# Side-chain swaps in a minibinder against a Parcubacteria four-helix bundle

The surface covered by the binder was a stretch of helices rich in aromatic and basic side chains, together with a loop near the target's N terminus. The target was a four-helix bundle protein from the Parcubacteria group, possibly one domain of a larger chain, and the binder was a 68-residue miniprotein with three helices. All structures and outcomes here were computed by prediction, and none was checked by experiment.

Target sequence: MYKFQPKKPIRSFRDLEVYQKTLECAVIFSTDIKPQLAKLNYDLLEGMTNCALSLPLYIAESHGMRFSDFKLAVATLEKAMQGCNKMVVYLEQSAGIYAGKIPTDMLLDISRRYMDVRGKMWRLEKSWQKFRQADQNLARLKK

Starting binder: DDEDDEELMDALAQLAAQLRREGLSEEEAYRIYRDEFERLSARRRSPSESDRDARELLDDGFALIFAR

Folding the sequences together gives this model.
């Protein structure tokens, strides 16, 4: 199979696994989960929807800011991590409240995906901080 | 494993910053950086999914240094 490998990194937010996975989860939620929870009148469905849809937006926003405002980029990425935690809670609530009325295996599978991608967000933040620190240390030696 | 990842991140972050300080072009620096990543990764067990994930994160970190 042919595999393209460019000579220098091309790093749009669209290339990040954390973007692709949160977008995929948002689509699965909107198509397969949200309609069922709407029929069941889940009380927190509006907040759940806003959370799911906001995560890929937070990733794009965070990645776009990492040069101009590093502290805000990190804070925005941490908002996405918090959103993953909230999605786990919404999905576990739904599985518990509506057991027998909704496919709980699907809910728990998506919950696991949010936990996994949160871990990848954390590793991305660690990488950003490592590279930023190394650059700052060498800048000190420049004078 | 987490300690191994931390050492890899530290080594490559220091290399990228040094290459920037030496005044290499981004393209030339990335080639050296990528070769060192491959060398350090080869010292570990056979490549895994976590190695591919690490490459993505480290390439993004390289851009953080050289885009400035």
């Amino acid at each position: 199979m042919y595999k393209f490998q460019p000579k220098k990194p091309i790093r749009s937010f669209r290339d990040l696994e954390v973007y692709q996975k949160t977008l995929e989860c948002a689509v699965i939620f909107s198509t397969d989960i949200k309609p069922q929870l709407a029929k069941l009148n889940y009380d927190l469905l509006e907040g759940m929807t806003n959370c799911a849809l906001s995560l890929p937006l937070y990733i794009a926003e965070s990645h776009g800011m990492r040069f101009s405002d590093f502290k805000l980029a990190v804070a925005t990425l941490e908002k996405a991590m918090q959103g993953c935690n909230k999605m786990v809670v919404y999905l576990e609530q739904s599985a518990g409240i509506y057991a027998g009325k909704i496919p709980t295996d699907m809910l728990l599978d998506i919950s696991r995906r949010y936990m996994d991608v949160r871990g990848k967000m954390w590793r991305l933040e660690k990488s950003w901080q490592k590279f930023r620190q190394a650059d700052q240390n060498l800048a000190r030696l420049k004078k | 494993d987490d300690e191994d990842d931390e050492e890899l991140m530290d080594a490559l972050a220091q290399l990228a910053a040094q290459l920037r300080r030496e005044g290499l072009s981004e393209e030339e620096a990335y080639r050296i950086y990528r070769d060192e990543f491959e060398r350090l990764s080869a010292r570990r067990r056979s490549p895994s999914e976590s190695d591919r994930d690490a490459r993505e994160l480290l390439d993004d970190g390289f851009a953080l240094i050289f885009a400035r």

Each design made two swaps in the incumbent, meaning the best binder up to that point, and was compared with it. The starting binder was the first incumbent.

## D10S/L64K

Binder Asp10, in helix 1, formed a salt bridge with target Lys130, while Leu64, in helix 3, lay against the target's Arg66, Phe67 and Trp128. The design ranked far worse, with no reliable binding pose. A lysine among aromatic rings and beside an arginine was probably costly, though the salt bridge was removed too.

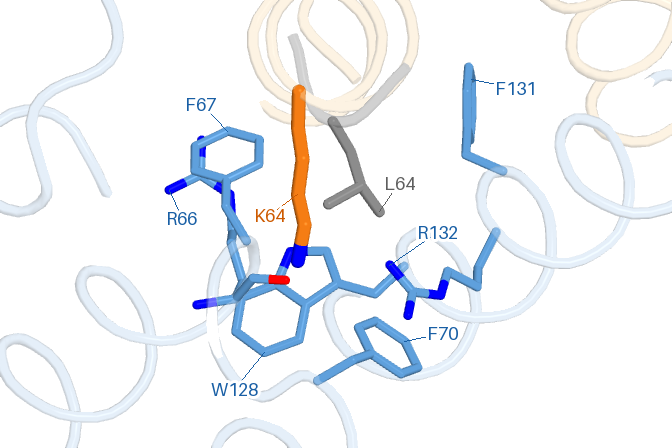
L64K overlaid on the incumbent's pose near target Arg66, Phe67 and Trp128, with the old side chain gray, the new one orange and target residues blue. Dashes in these pictures mark polar contacts in a single prediction; the text follows the consensus of the predictions, so the two can differ.

## A13L/A63Y

Ala13 in binder helix 1 rested on target Phe131, and Ala63 in helix 3 grazed target Arg66 and Phe67. This pair ranked far worse and could not be placed confidently. Both swaps added bulk where the chains already met, so crowding was a plausible cause.

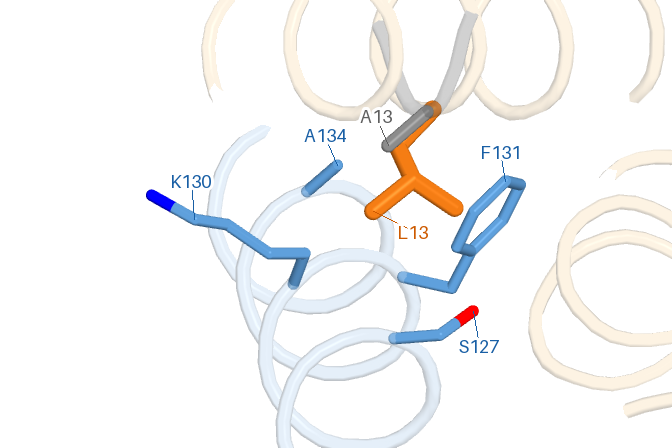
A13L overlaid on the incumbent's pose beside target Lys130, Phe131 and Ala134.

## Q14E/E56D

The binder's Gln14 brushed target Ala134 and Leu138. Its Glu56 touched target Leu16 and hydrogen-bonded to the backbone of Glu17, close to that residue's negative charge. The ranking was about the same, so the incumbent stayed. Asp56 kept those interactions and added a salt bridge to target Arg11, to no evident benefit, while Glu14 remained peripheral.

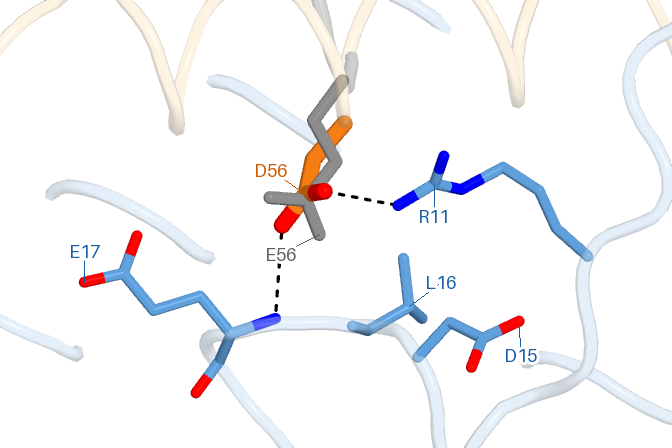
E56D with target Arg11, Leu16 and Glu17.

## A54P/R68N

Ala54 in binder helix 3 made slight contact with target Arg123, and the terminal Arg68 sat near the like charge of target Arg132. The result ranked far worse, without a dependable pose. Proline lacks the backbone NH that a helix needs, and the likely distortion may have outweighed any relief from repulsion.

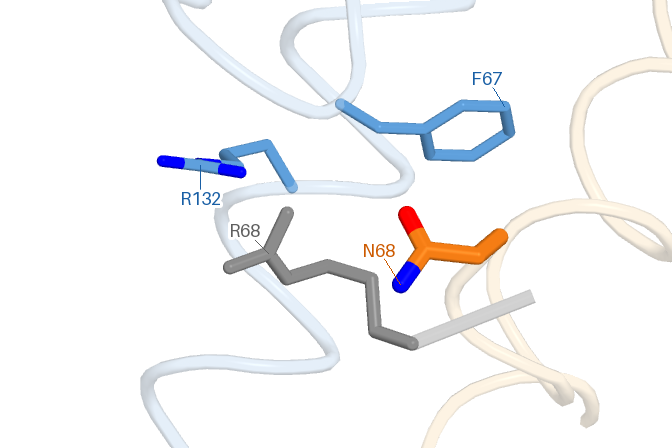
R68N overlaid on the incumbent's pose near target Phe67 and Arg132.

## E6Y/D60V

Binder Glu6 paired with target Lys126 and Lys130. Asp60, in helix 3, hydrogen-bonded to the target's His63 and Trp128 and formed a salt bridge with Arg66. The design ranked far worse, and its placement was uncertain. Valine could make none of those three polar bonds, a likely explanation, although tyrosine also gave up salt bridges.

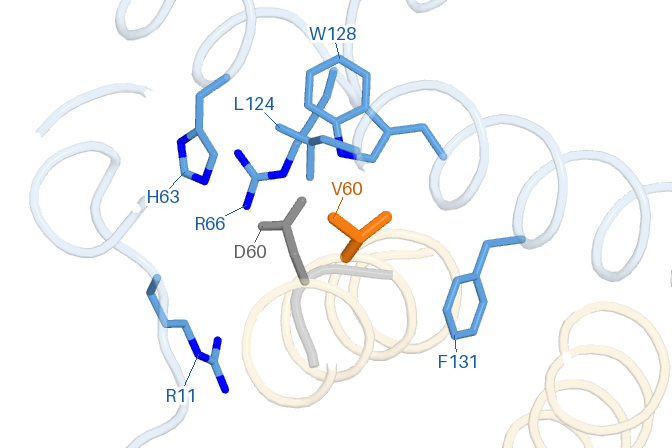
D60V with target His63, Arg66 and Trp128.

## D60E/L64I

Binder Asp60 held the polar cluster of target His63, Arg66 and Trp128, and one turn along, Leu64 touched target Arg66, Phe67 and Trp128. This design ranked better and became the incumbent.

Glu60 kept all three polar bonds, and its longer chain also packed against target Leu16 and Leu124. Ile64 contacted the target's Arg66, Phe70, Trp128, Phe131 and Arg132. Along helix 1, binder Arg20 gained a salt bridge to target Asp135, while Asp5 and Glu6 lost theirs to target Arg123 and Lys126. Fuller packing around an intact polar anchor probably helped, but the two swaps could not be credited separately.

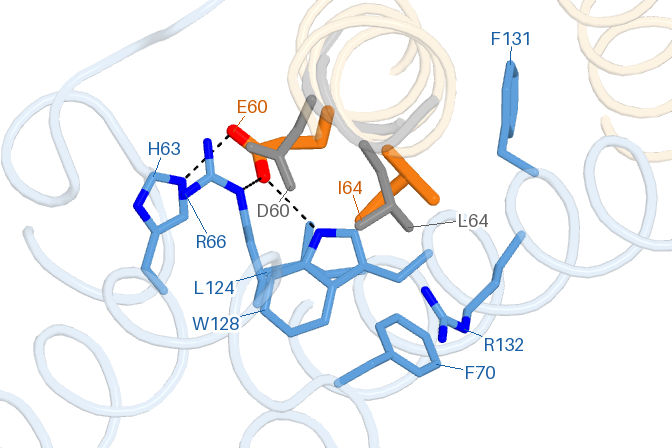
D60E/L64I among target His63, Arg66, Phe70, Leu124, Trp128 and Phe131.

## D35A/I64K

Asp35 in binder helix 2 had no lasting contact with the target, whereas Ile64 sat in the largely aromatic patch around target Trp128. The variant ranked far worse and lacked a credible pose. Both designs with lysine at 64 had now fared this way, suggesting that the patch disfavored a positive charge.

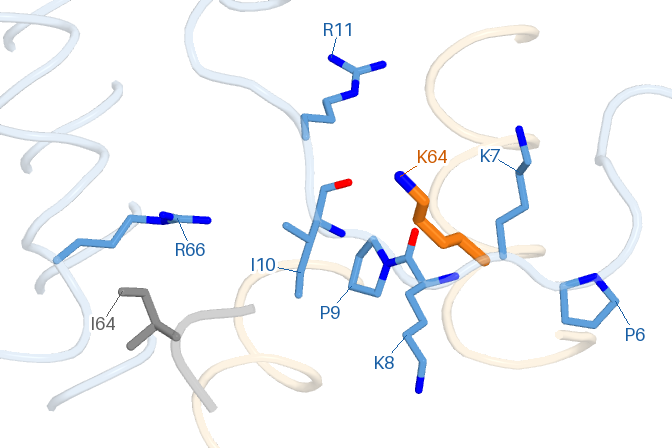
I64K overlaid on the incumbent's pose, with target Arg66 and the Pro6 to Arg11 stretch.

## E6I/D59S

Each swap replaced a binder acid in a salt bridge: Glu6 with target Lys130, and Asp59, in helix 3, with target Arg11. The design ranked worse. Ile6 only skimmed Lys130, and Ser59 hydrogen-bonded to the backbone of target Ile10. That bond apparently did not make up for two lost charge pairs.

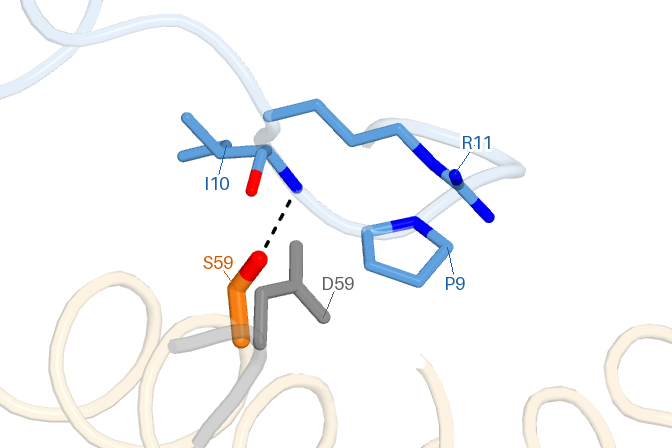
D59S beside target Pro9, Ile10 and Arg11.

## A16E/I65L

Binder Ala16 lightly touched target Phe131, and Ile65, in helix 3, packed against Phe131 and Asp135. Together the swaps ranked far worse, leaving no trustworthy pose. A carboxylate facing an aromatic ring may have been the problem, or leucine's different branching may have fitted poorly.

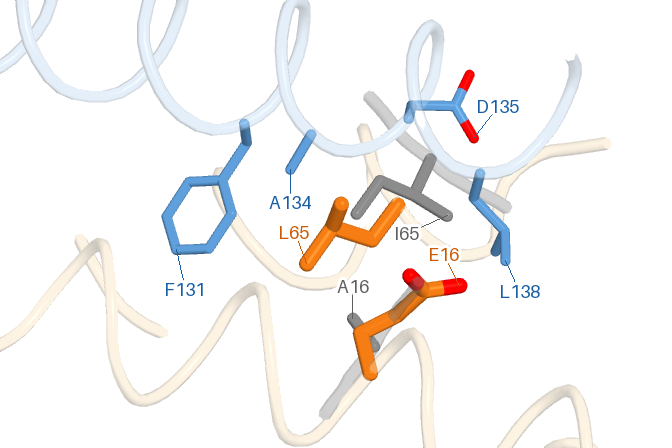
A16E/I65L around target Phe131, Ala134, Asp135 and Leu138.

## Y33R/D53M

Tyr33 reached from binder helix 2 to target Phe131. Asp53, in helix 3, paired with target Lys120 but also lay near the acidic Glu17. This design ranked far worse, and no pose was predicted with confidence. It sacrificed both an aromatic contact and a salt bridge, and either could have mattered.

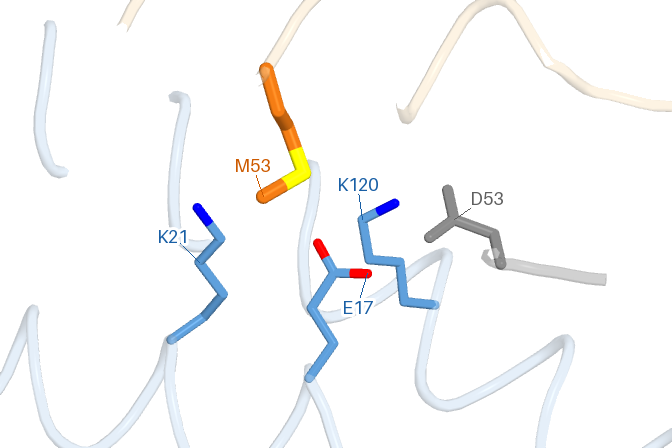
D53M overlaid on the incumbent's pose near target Glu17 and Lys120.

## D59E/E60L

Binder Asp59 paired with target Arg11, and Glu60 bonded to target His63, Arg66 and Trp128. The outcome was a far worse rank and an unsettled pose. Like valine earlier, leucine at 60 offered those polar partners nothing, which made it a likelier cause than the conservative swap at 59.

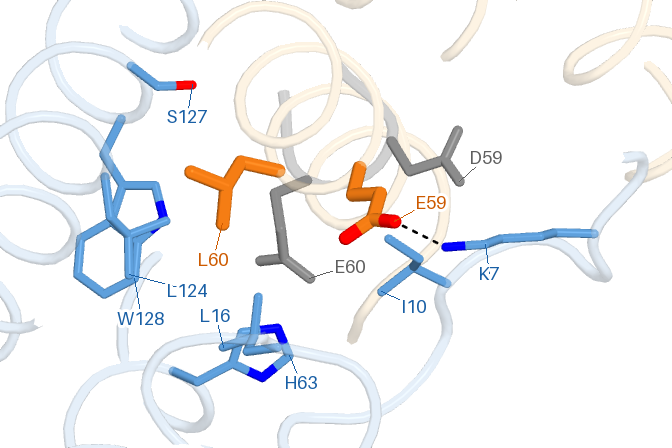
D59E/E60L with target Leu16, His63, Leu124 and Trp128.

## Y30F/D35S

Binder Tyr30, in helix 2, lay on Lys7 and Pro9 of the target's loop, while Asp35 made no consistent contact. The ranking hardly moved, and neither swap was kept. Phe30 covered target Pro6 through Pro9, and Ser35 stayed out of the interface. The ring seemed sufficient at 30 without its hydroxyl.

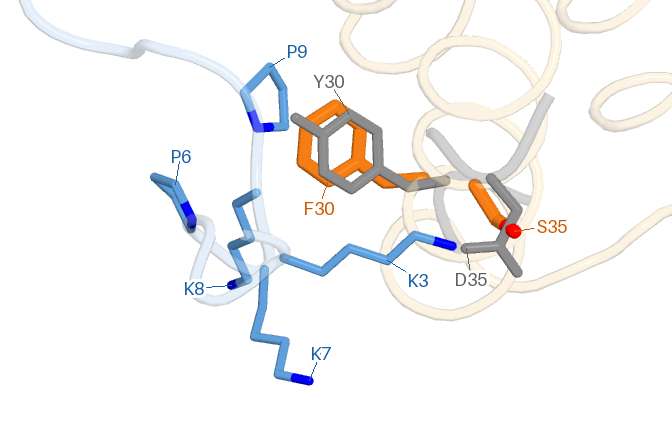
Y30F/D35S with target Pro6, Lys7, Lys8 and Pro9.

## M9L/L12V

In binder helix 1, Met9 packed against target Ser127, Lys130 and Phe131, and Leu12 just reached Phe131. The pair ranked worse. Leu9 only grazed methionine's three partners, and Val12 remained marginal. Shortening both side chains probably loosened the packing along this helix.

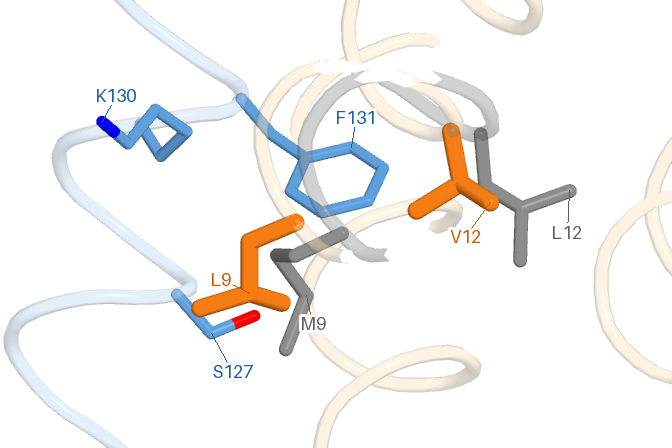
M9L/L12V facing target Ser127, Lys130 and Phe131.

## A13G/D59I

The methyl of binder Ala13 sat on target Phe131, and Asp59 formed its salt bridge with target Arg11. The design ranked far worse, with no convincing placement. Glycine removed the methyl and tends to destabilize helices, while isoleucine removed the charge, so there were two possible causes.

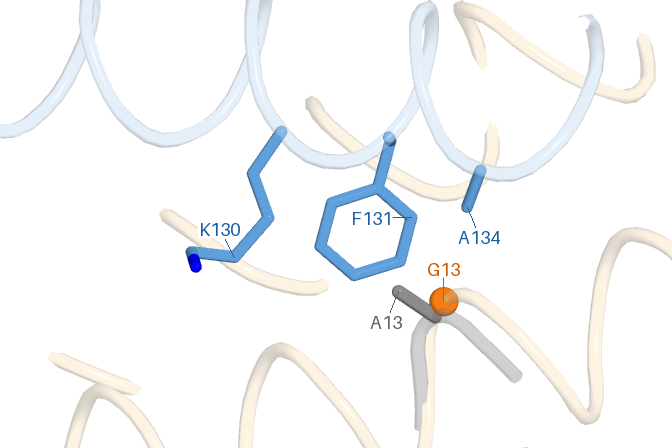
A13G beside target Lys130, Phe131 and Ala134.

## M9Y/E56K

Binder Met9 touched target Ser127, Lys130 and Phe131, while Glu56 contacted target Leu16 and the backbone of Glu17. The design ranked about level with the incumbent, which was retained. Tyr9 packed against target Lys126, Ser127 and Lys130, and Lys56 made no stable contact. Binder Arg21 gained a salt bridge to target Asp135, while Ile64 lost some packing. Position 56 appeared tolerant, though gains and losses may have cancelled.

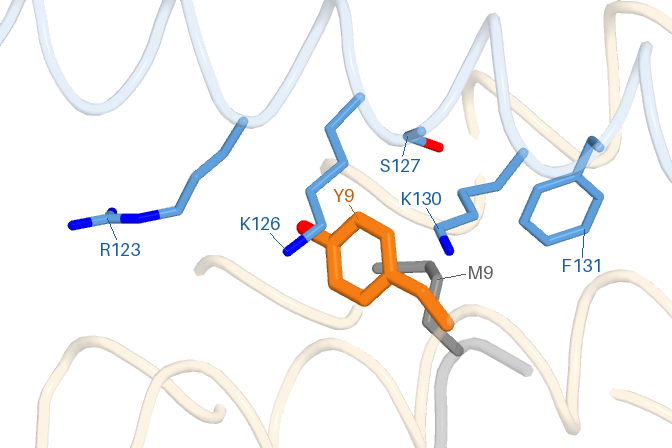
M9Y with target Lys126, Ser127, Lys130 and Phe131.

## A13S/I65V

Binder Ala13 and Ile65 both contacted target Phe131, from helices 1 and 3, and Ile65 also touched target Asp135. The pair ranked better and became the new incumbent. Ser13 packed against target Lys130 as well as Phe131, and Val65 kept both of isoleucine's partners. Serine stayed small and valine kept the beta branch, so the fit around the ring may have eased, but such similar contacts did not clearly explain the gain.

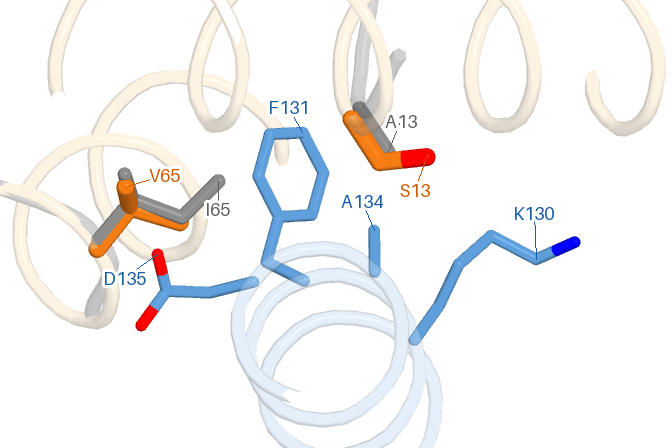
A13S/I65V around target Lys130, Phe131 and Asp135.

## D53E/L58A

In binder helix 3, Asp53 paired with target Lys120 while lying close to Glu17, and Leu58 packed against target Phe131. This design ranked far better and took over as the incumbent.

Glu53 formed salt bridges with both Lys120 and Arg123 of the target, packed along Arg123, and no longer sat close to Glu17. An extra methylene evidently let the charge reach a more favorable spot. Ala58 made only faint contact with Phe131, but binder Leu12 now packed on that ring while Met9 left it, suggesting that the smaller residue let its neighbors resettle. Binder Asp59 also regained its salt bridge with target Arg11. Either swap, or both, could have driven the improvement.

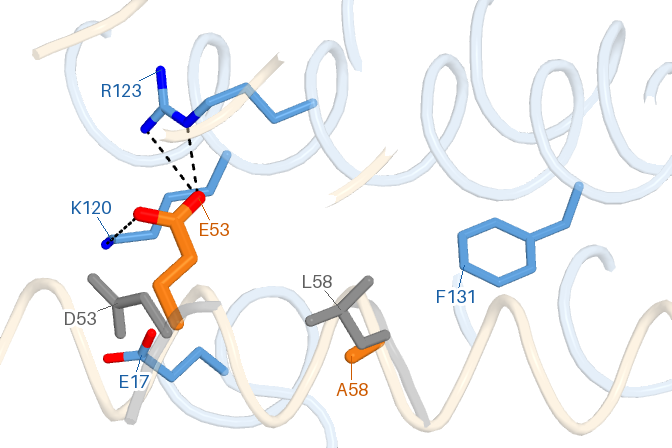
D53E/L58A with target Glu17, Lys120, Arg123 and Phe131.

## L12F/E27R

Binder Leu12 now rested on target Phe131, and Glu27, in helix 2, touched target Lys7. The swaps ranked far worse. Phe12 still contacted Phe131, but binder Ile64 lost its contact with that ring. Arg27 sat near the like charge of target Lys8, and binder Asp59 lost its salt bridge to Arg11. Crowding at the ring and repulsion at the basic loop were both plausible.

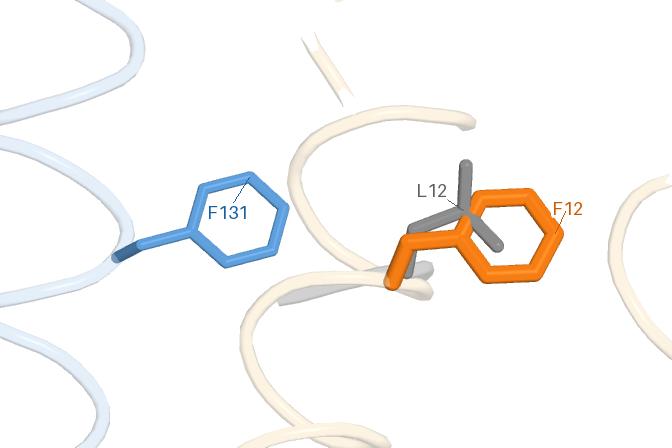
L12F against target Phe131.

## D10K/E53D

Binder Asp10 paired with target Lys130, and Glu53 with target Lys120 and Arg123. This design ranked worse, so the incumbent stood. Lys10 lost the salt bridge and scarcely touched Lys130. Asp53 kept Lys120 but lost Arg123 and again lay near target Glu17. That supported the value of glutamate's reach, although the charge reversal at 10 may have shared the blame.

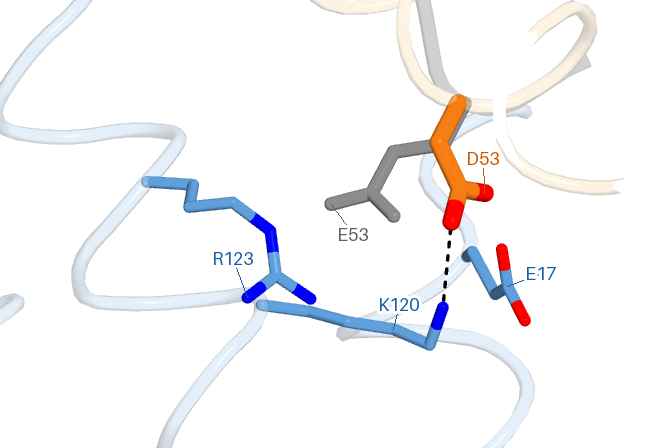
E53D with target Glu17, Lys120 and Arg123.

## The best design

The best design overall came from the D53E/L58A step and carried A13S/D53E/L58A/D60E/L64I/I65V. It ranked far better than the starting binder, and its interface was predicted with confidence.

Final binder: DDEDDEELMDALSQLAAQLRREGLSEEEAYRIYRDEFERLSARRRSPSESDREARELADEGFAIVFAR

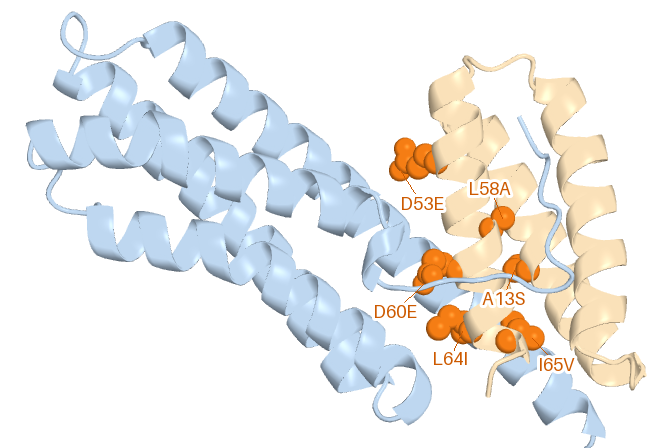
The final complex, with the target pale blue, the binder pale orange and side chains that differ from the start as orange spheres.

## What this target wants

Because swaps came in pairs, preferences at single positions remained inferences. The predictions favored helix 3 as the main anchor, with glutamate at binder position 60 bonding to target His63, Arg66 and Trp128, and isoleucine at 64 filling the neighboring aromatic patch. Binder Leu57, never varied, packed along target Arg123, Leu124 and Ser127.

Around target Phe131, the predictions favored compact binder side chains: serine at 13, alanine at 16 and 58, and valine at 65, supported by Leu12 and Tyr33. Around the edges they favored complementary charge, with binder Glu53 reaching target Lys120 and Arg123, Asp59 facing Arg11, Asp10 facing Lys130, and the binder's Arg20 and Arg21 meeting target Asp135. Either tyrosine or phenylalanine at 30 suited the target's loop, and position 56 seemed flexible.

The predictions argued most consistently against lysine at 64 and hydrophobic residues at 60. More tentatively, they disfavored added bulk or charge against target Phe131, positive residues facing the target's lysines, and proline or glycine within the contacting helices.